A tyrosine on a strand of MreC offers a binder two kinds of grip: an aromatic face to lean against and a hydroxyl for hydrogen bonding. Around it lie loops rich in proline and asparagine, and nearby strands carry a patch of phenylalanine and methionine. MreC is a bacterial cell shape-determining protein, and this version, possibly a single domain, came from a marine metagenome.

Target sequence: MLKEQLIQFTLMNSELESYHQENVRLKEMLNFTINQPLHFITANVVNHNFGLPTNSITIDVGAKDSIVENLTVMDENGLLGKTIQVGDHAALTQLITDKNFRVSIRIGQDRALGLFIPTHGKYGLLEGVRKSMPLTEGEIAYTSGISEIYPPNIPVARVVSIKRDENNPFQHIVVELVGSLENLDYVFVIL

Starting nanobody: QVQLQESGGGLVQPGGSLRLSCAASGRTASAFAMGWFRQAPGKGREFVASIDPYGTSTDYTDSVKGRFTISRDNAKNTMYLQMNNLKPEDTATYYCARGFVAQPMVSPEGYLHWGQGTQVTVSS

Folding the sequences together gives this model.
Amino acid sequence: MLKEQLIQFTLMNSELESYHQENVRLKEMLNFTINQPLHFITANVVNHNFGLPTNSITIDVGAKDSIVENLTVMDENGLLGKTIQVGDHAALTQLITDKNFRVSIRIGQDRALGLFIPTHGKYGLLEGVRKSMPLTEGEIAYTSGISEIYPPNIPVARVVSIKRDENNPFQHIVVELVGSLENLDYVFVIL
Amino acid sequence: QVQLQESGGGLVQPGGSLRLSCAASGRTASAFAMGWFRQAPGKGREFVASIDPYGTSTDYTDSVKGRFTISRDNAKNTMYLQMNNLKPEDTATYYCARGFVAQPMVSPEGYLHWGQGTQVTVSS
């Protein structure tokens, strides 16, 4: 009995140390990726596709400019969307306001993980942020870098309201997009 | 349009100090990394220092470590470079820059917007 408890504690300590080492390794890989210079192409917006099911824009760069699907598109203020269809000289870009758009984010000094979901206009929600995570109005949510599509540390949205419900383990967080959606003239495509 | 304006340059004797300021316009200036670069005559732009949005992650080129301190005041949208124990080799035009992301970068390609520059001359 005492011998079995010692074995259990030893196994638990080994597992905890293994998680710690993997956490350190993942942080080092993220820091290396973040320190790489971003390569981008400037593109003009040539159409806004209001009549289609997907809220999207057309940009004047394509496969002949090294554009592929699932590249990050942003402006000088933050994330705008991703490329979803690529022709030779033009690409269709899903906007962050499209109802099916999702991006993983981090927010606050604790780098709390969450998911951005658009709602209406320039607004959206952050889902999956636990009530225990301290947040204040005005904080910026950034891309998390977990997906292959979005590099980390791109501004996404600013917190405009926070509400905690007794029966929900997650905070209700309303955000406002930081990208400029009203006068889309040109964008940056991250290669 | 984002604009960056440097100030605080001038002529100083070796061993002296200067404080550069960079005022940034725009509502989202506080969301990005910022940096200082310098350019001496006949040379390319050289990295000096960078800072993240929270002021907690900083980097410096080796020749200025221990002498220069980068800081920022997000309430004023202003970044600073405190330069102490100045040397003749610090003579350059100093530029502030705003990044594409929150991560500070050491390469000029990591920065989207640039100021016009302020001259720092260290001479006896």

All structures and outcomes described here were computed, with effects on binding inferred from models of the complex rather than measured. Residues are numbered sequentially along each chain, not by an antibody scheme.

The starting nanobody met that tyrosine, the target's Tyr142, chiefly through Ala31 in CDR1 and Ala102 in CDR3. Each trial mutated the nanobody and was compared with the best design so far.

## Trial 1: Phe32Ser

Phe32, in CDR1, rested against the target's Asn77 and Pro155. Replacing it with serine was predicted to diminish binding sharply, and the variant could not be placed reliably on MreC. An aromatic ring stacks well against proline, and a small polar side chain probably left that surface uncovered.

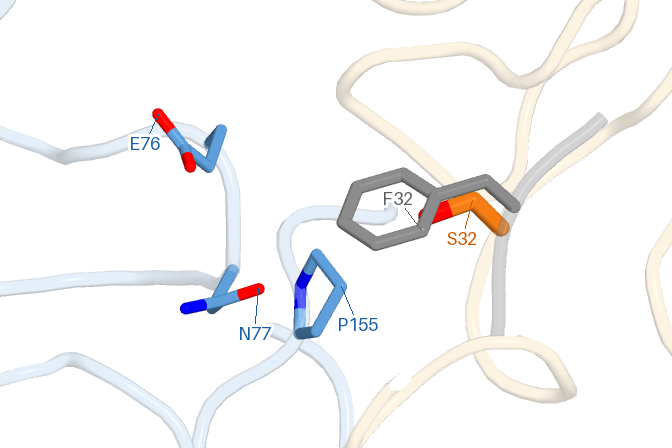
Phe32Ser is shown beside the target's Glu76, Asn77 and Pro155, with the old side chain gray, the new one orange and target residues blue. Dashes in these pictures mark polar contacts in a single prediction; the text follows the consensus of the predictions, so the two can differ.

## Trial 2: Phe32Leu/Val101Leu

Leucine replaced both Phe32 and Val101, a CDR3 residue that touched the target's Asn153. The pair came out far behind in the prediction, with no trustworthy binding arrangement. Both positions stayed hydrophobic, which suggested that shape mattered too, although either mutation could have been responsible.

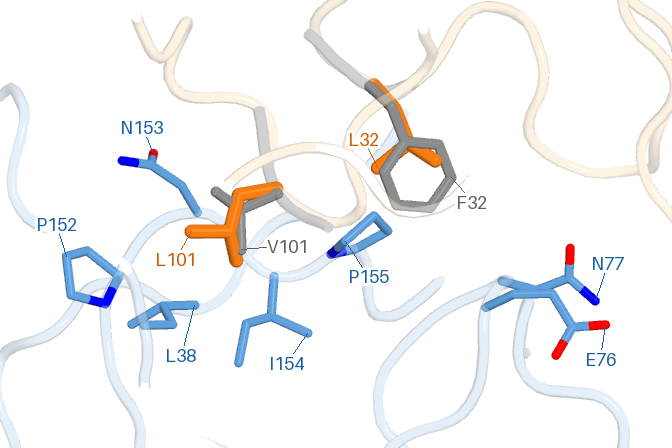
Phe32Leu/Val101Leu is shown with the target's Leu38, Asn77, Asn153, Ile154 and Pro155.

## Trial 3: Phe32Tyr/Arg98Lys

Phe32 gained a hydroxyl on the ring facing the target's Asn77 and Pro155. Lysine replaced Arg98 in CDR3, which hydrogen-bonded to the backbone of the target's Glu76. These conservative changes were expected to hurt badly, and the model settled on no clear placement. The hydroxyl may have lacked room, or the shorter lysine may have missed the backbone.

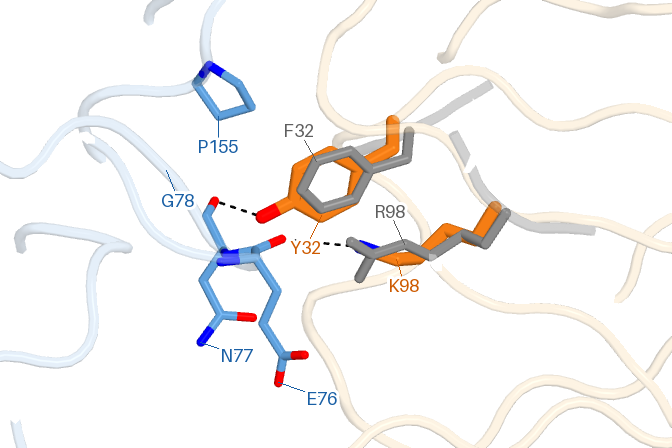
Phe32Tyr/Arg98Lys is shown near the target's Glu76, Asn77, Gly78 and Pro155.

## Trial 4: Phe32Leu/Tyr54Thr

Phe32Leu was next paired with threonine at Tyr54, a CDR2 residue that only grazed the target's Gly108 and Tyr142. A large loss of binding was predicted, again without a reliable complex. The mutation shared with trial 2 was the natural suspect, since leucine cannot offer proline a flat ring, but it was never tested alone.

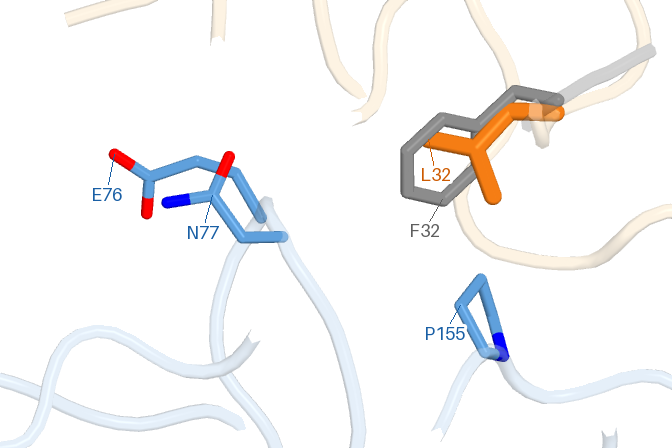
Phe32Leu is shown against the target's Glu76, Asn77 and Pro155.

## Trial 5: Pro53Met

Pro53, in CDR2, made slight contact with the target's Tyr142. Methionine here fell far behind in the prediction and left the nanobody's position uncertain. So light a contact did not explain the result; proline restricts the backbone and may have held the loop in shape.

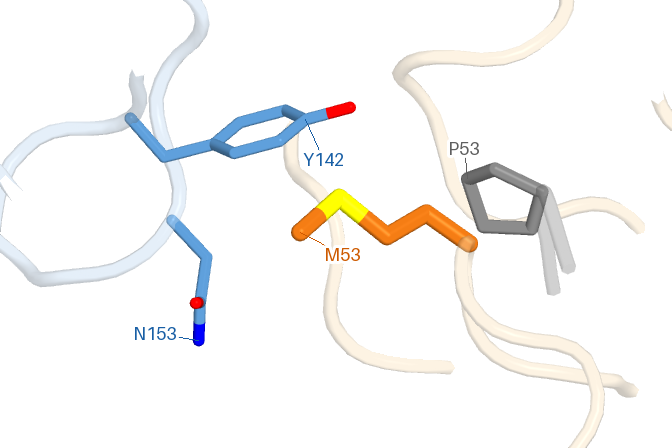
Pro53Met is shown near the target's Tyr142 and Asn153.

## Trial 6: Gly110Asn

Gly110, in CDR3, had no lasting contact with MreC. Asparagine in its place was predicted to boost binding, and this variant became the best design so far. The new side chain lay against the target's Pro37 and hydrogen-bonded to the backbone of Leu38. An exposed loop backbone offers polar partners even where its side chains are hydrophobic, and the short amide apparently reached one.

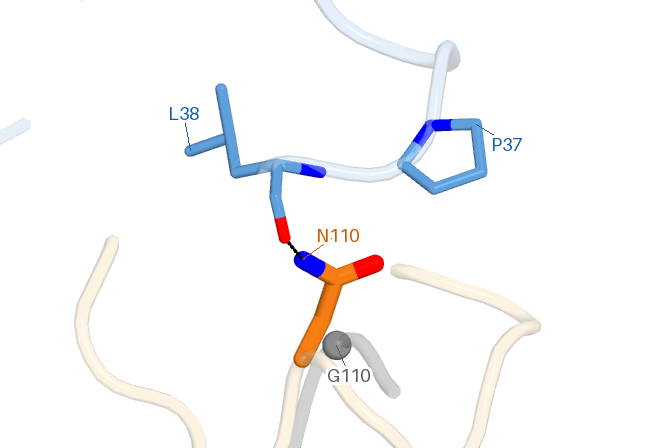
Gly110Asn is shown beside the target's Pro37 and Leu38.

## Trial 7: Asn110Ala

Alanine then replaced Asn110, which touched the target's Pro37 and bonded to the Leu38 backbone. The mutation was expected to hurt, so asparagine stayed. Like glycine, alanine made no persistent contact. This suggested that the earlier gain came from the amide's reach and hydrogen bond rather than simply from removing a flexible glycine.

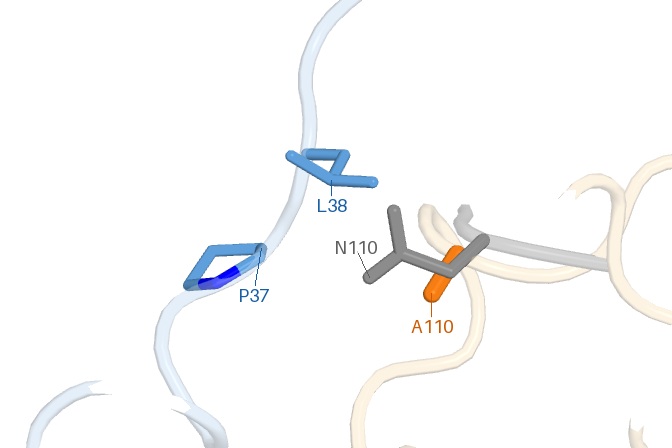
Asn110Ala is shown with the target's Pro37 and Leu38.

## Trial 8: Phe100Tyr/Gln103Ile

In CDR3, Phe100 nestled among the target's Leu38, Phe40 and Met74, while Gln103 touched Ile34 and hydrogen-bonded to Asn35. Changing them to tyrosine and isoleucine was predicted to diminish binding greatly. Tyr100 kept the target's Phe40 and Met74 but lost Leu38, and Ile103 met Ile34 and Asn153 without a hydrogen bond. Either that missing bond or a hydroxyl in a hydrophobic patch could have been costly.

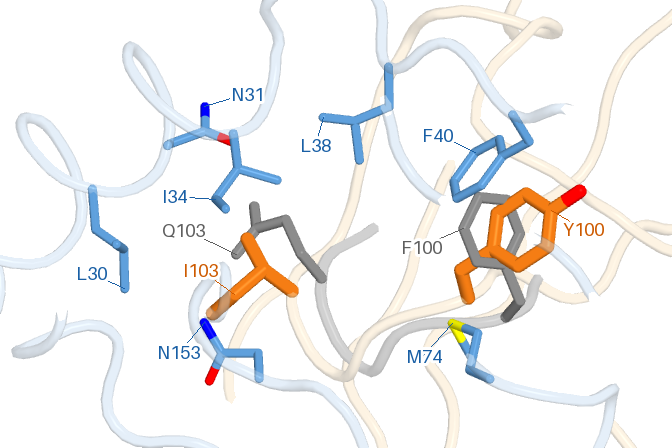
Phe100Tyr/Gln103Ile is shown among the target's Ile34, Leu38, Phe40, Met74 and Asn153.

## Trial 9: Ala102Pro/Leu112Trp

Ala102 touched the target's Tyr142 and formed a backbone-to-backbone hydrogen bond with Asn153. Leu112, also in CDR3, sat against the target's Phe40, Glu76 and Phe188. With proline and tryptophan in their places, the design came out far behind in the prediction and had no dependable placement. Proline lacks a backbone NH and could have disrupted the bond, while tryptophan may have been too bulky.

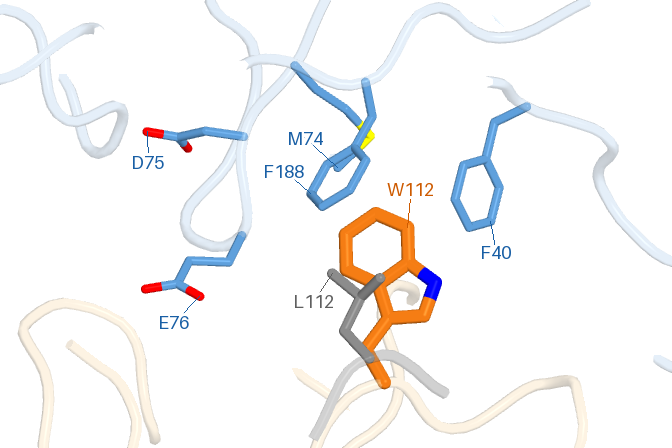
Leu112Trp is shown beside the target's Phe40, Met74, Glu76 and Phe188.

## Trial 10: Thr56Ser/Val101Ile

Serine replaced Thr56, a CDR2 residue with no regular target contact, and isoleucine replaced Val101, which touched the target's Asn153. The pair came out ahead in the prediction, and both mutations were carried forward. Ser56 remained clear of MreC, whereas Ile101 also reached the target's Leu38 and Ile154. Elsewhere, the binder's Tyr54 gained contact with Gly108 and its Phe100 with Phe188, while its His113 lost contact with Glu76. Isoleucine's extra carbon plausibly filled a hydrophobic gap, although its effect was not isolated.

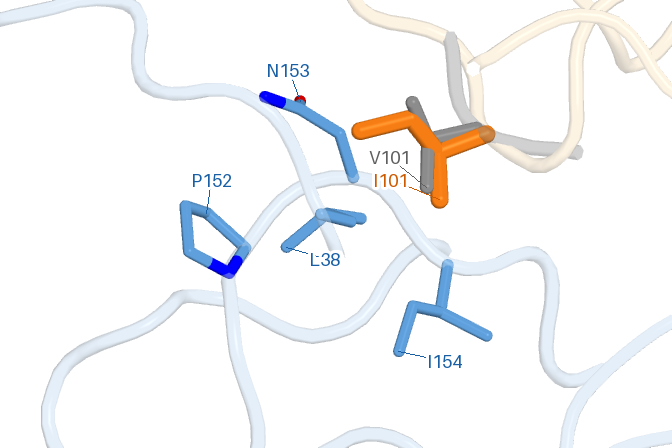
Val101Ile is shown with the target's Leu38, Pro152, Asn153 and Ile154.

## Trial 11: Thr28Ser/Phe100Tyr

Thr28, in CDR1, hydrogen-bonded to the target's Asn77 and touched Val178, while Phe100 now lay against Phe40 and Phe188. Serine and tyrosine at these positions were expected to hurt considerably. Ser28 bonded to the target's Arg158 instead, and the binder's Arg27 lost its bond to the Val178 backbone. Tyr100 bonded to the target's Leu38 backbone and touched Leu38, Phe40 and Met74, but left Phe188. With trial 8, this hinted that the patch preferred a nonpolar side chain even when a hydroxyl found a partner, though tyrosine was never tried alone.

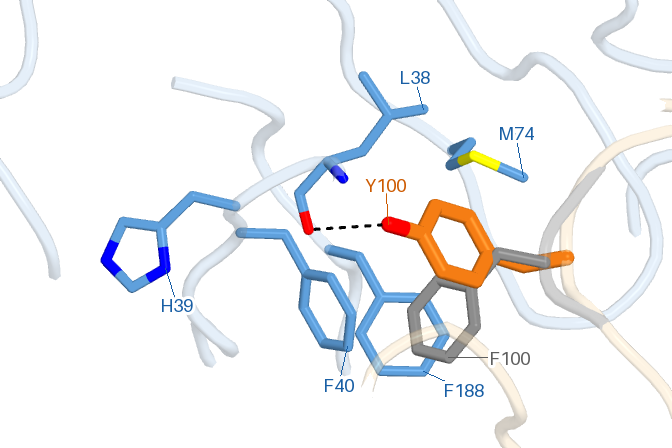
Phe100Tyr is shown among the target's Leu38, Phe40, Met74 and Phe188.

## Trial 12: Ala31Leu/Phe32Glu

Ala31 fitted against the target's Ile140 and Pro155, its backbone bonded to Tyr142, and Phe32 covered Asn77 and Pro155. Substituting leucine and glutamate was predicted to diminish binding severely, and no convincing complex emerged. Leucine may have crowded a snug position, while glutamate replaced the ring with a negative charge near the target's Glu76.

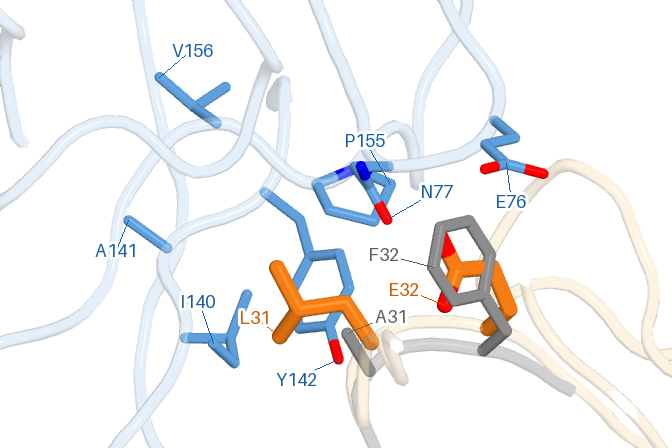
Ala31Leu/Phe32Glu, laid onto the earlier design's pose, is shown with the target's Glu76, Asn77, Ile140, Tyr142 and Pro155.

## Trial 13: Met105Gly

Met105, in CDR3, brushed the target's Gln36, Pro37 and Leu38. Glycine here came out far behind in the prediction. It only skimmed the target's Asn35, and the binder also lost the Arg27 bond to Val178 and the Gln103 contact with Asn153. Methionine's faint contacts hardly accounted for so large an effect, so glycine may have loosened CDR3.

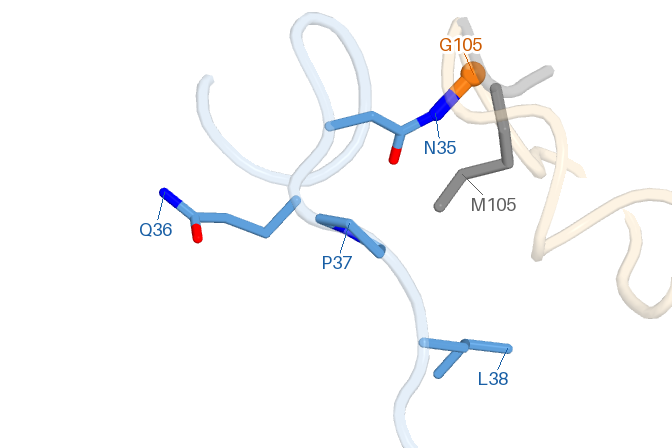
Met105Gly is shown beside the target's Asn35, Gln36, Pro37 and Leu38.

## Trial 14: Arg27Tyr/Ala102Pro

Arg27, in CDR1, hydrogen-bonded to the target's Ser180 and the Val178 backbone, and through its own backbone to Arg158. It became tyrosine, while proline again replaced Ala102 beside the target's Tyr142 and Asn153. The combination was expected to hurt greatly and gave no reliable arrangement. Ala102Pro was shared with trial 9, consistent with a need for its backbone bond, but losing arginine's polar contacts could also have mattered.

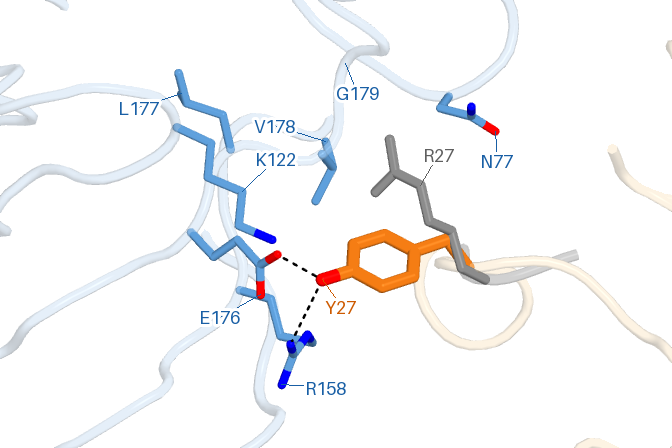
Arg27Tyr is shown near the target's Arg158, Glu176, Val178 and Gly179.

## Trial 15: Ile101Val/Gln103Arg

Ile101, which touched the target's Leu38, Asn153 and Ile154, reverted to valine. Arginine replaced Gln103, by now hydrogen-bonded to the target's Asn153. Together they were predicted to diminish binding. Val101 no longer reached Ile154, and Arg103 touched Ile34 and Asn153 without the bond. The binder's Tyr54 and Phe100 also lost the contacts gained in trial 10. This fitted a role for isoleucine's extra carbon, though arginine may have shared the blame.

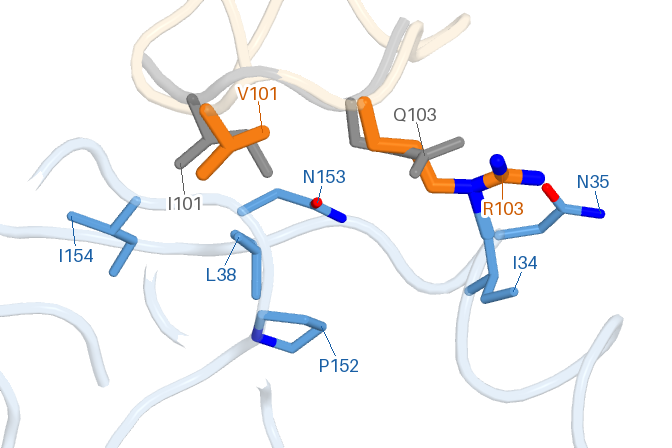
Ile101Val/Gln103Arg is shown with the target's Ile34, Leu38, Asn153 and Ile154.

## Trial 16: Tyr54Phe/Phe100Met

Tyr54, then against the target's Gly108 and Gln109, became phenylalanine, and Phe100, against Phe40 and Phe188, became methionine. The pair was expected to help, and both mutations were kept. Phe54 shifted onto the target's Tyr142, Met100 spanned Phe40, Met74 and Phe188, and the binder's Ile101 also reached Met74. In CDR1, Arg27 and Thr28 lost their bonds to the target's Val178 and Asn77. Flexible methionine may have fitted the patch better than a rigid ring, but the new aromatic contact could equally have contributed.

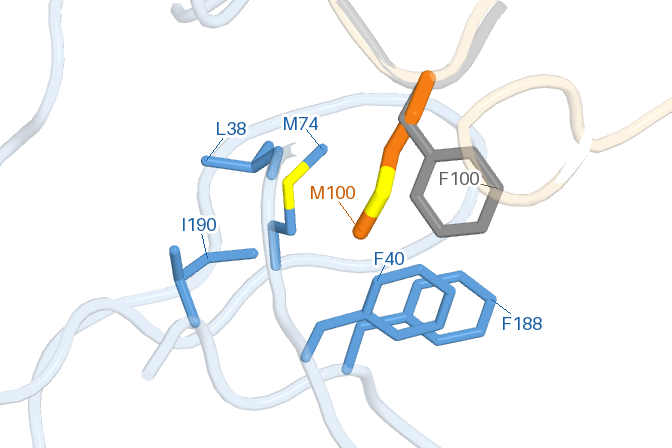
Phe100Met is shown among the target's Leu38, Phe40, Met74, Phe188 and Ile190.

## Trial 17: Asp59Asn/Leu112Val

Asparagine replaced Asp59, a CDR2 residue that grazed the target's Asn35, and valine replaced Leu112, which leaned on Glu76 and Phe188. The variant came out behind in the prediction and was set aside. Asn59 only brushed the target's Asn31 and Asn35, while Val112 had no sustained contact. Valine's shorter reach was the likelier cause.

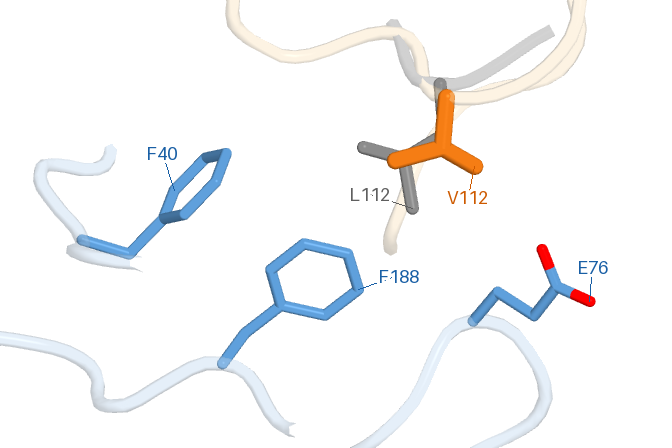
Leu112Val is shown beside the target's Phe40, Glu76 and Phe188.

## What the target wants

The best design overall came from trial 16 and carried Tyr54Phe/Thr56Ser/Phe100Met/Val101Ile/Gly110Asn. It came out far ahead of the starting nanobody in the prediction, with a confidently modelled interface.

Final nanobody: QVQLQESGGGLVQPGGSLRLSCAASGRTASAFAMGWFRQAPGKGREFVASIDPFGSSTDYTDSVKGRFTISRDNAKNTMYLQMNNLKPEDTATYYCARGMIAQPMVSPENYLHWGQGTQVTVSS

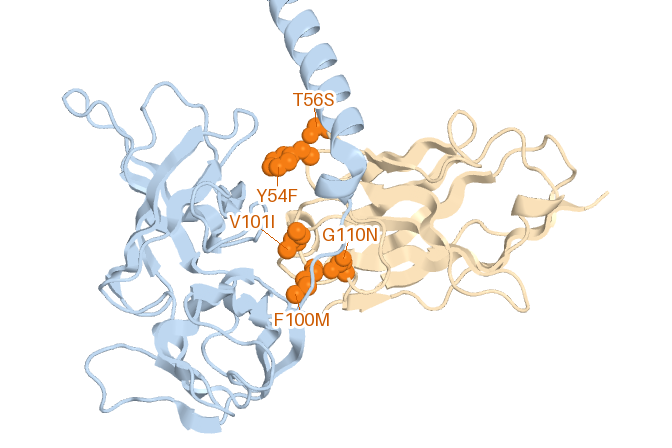
The whole final complex is shown with the target pale blue, the binder pale orange and side chains that differ from the start as orange spheres.

The predictions favored a nonpolar CDR3 core fitted closely to MreC. The binder's Met100 covered the target's Phe40, Met74 and Phe188, Ile101 reached Leu38, Met74 and Ile154, and Leu112 extended to Phe188. Outside CDR3, they favored keeping Phe32 against the target's Pro155, with small Ala31 and aromatic Phe54 beside Tyr142.

Around this core, the favored design bonded to the target's backbone: Asn110 to Leu38, Ala102 to Asn153 and Arg98 to Glu76, a residue also engaged by the binder's His113. Of the gains, only that from Asn110 was isolated.

The clearest things to avoid in the binder were Phe32Ser, Pro53Met, Met105Gly and Asn110Ala, each predicted to diminish binding on its own. Combined mutations also argued, less firmly, against other replacements of Phe32, tyrosine at 100, proline at 102, isoleucine or arginine at 103, and a larger or smaller residue at 112.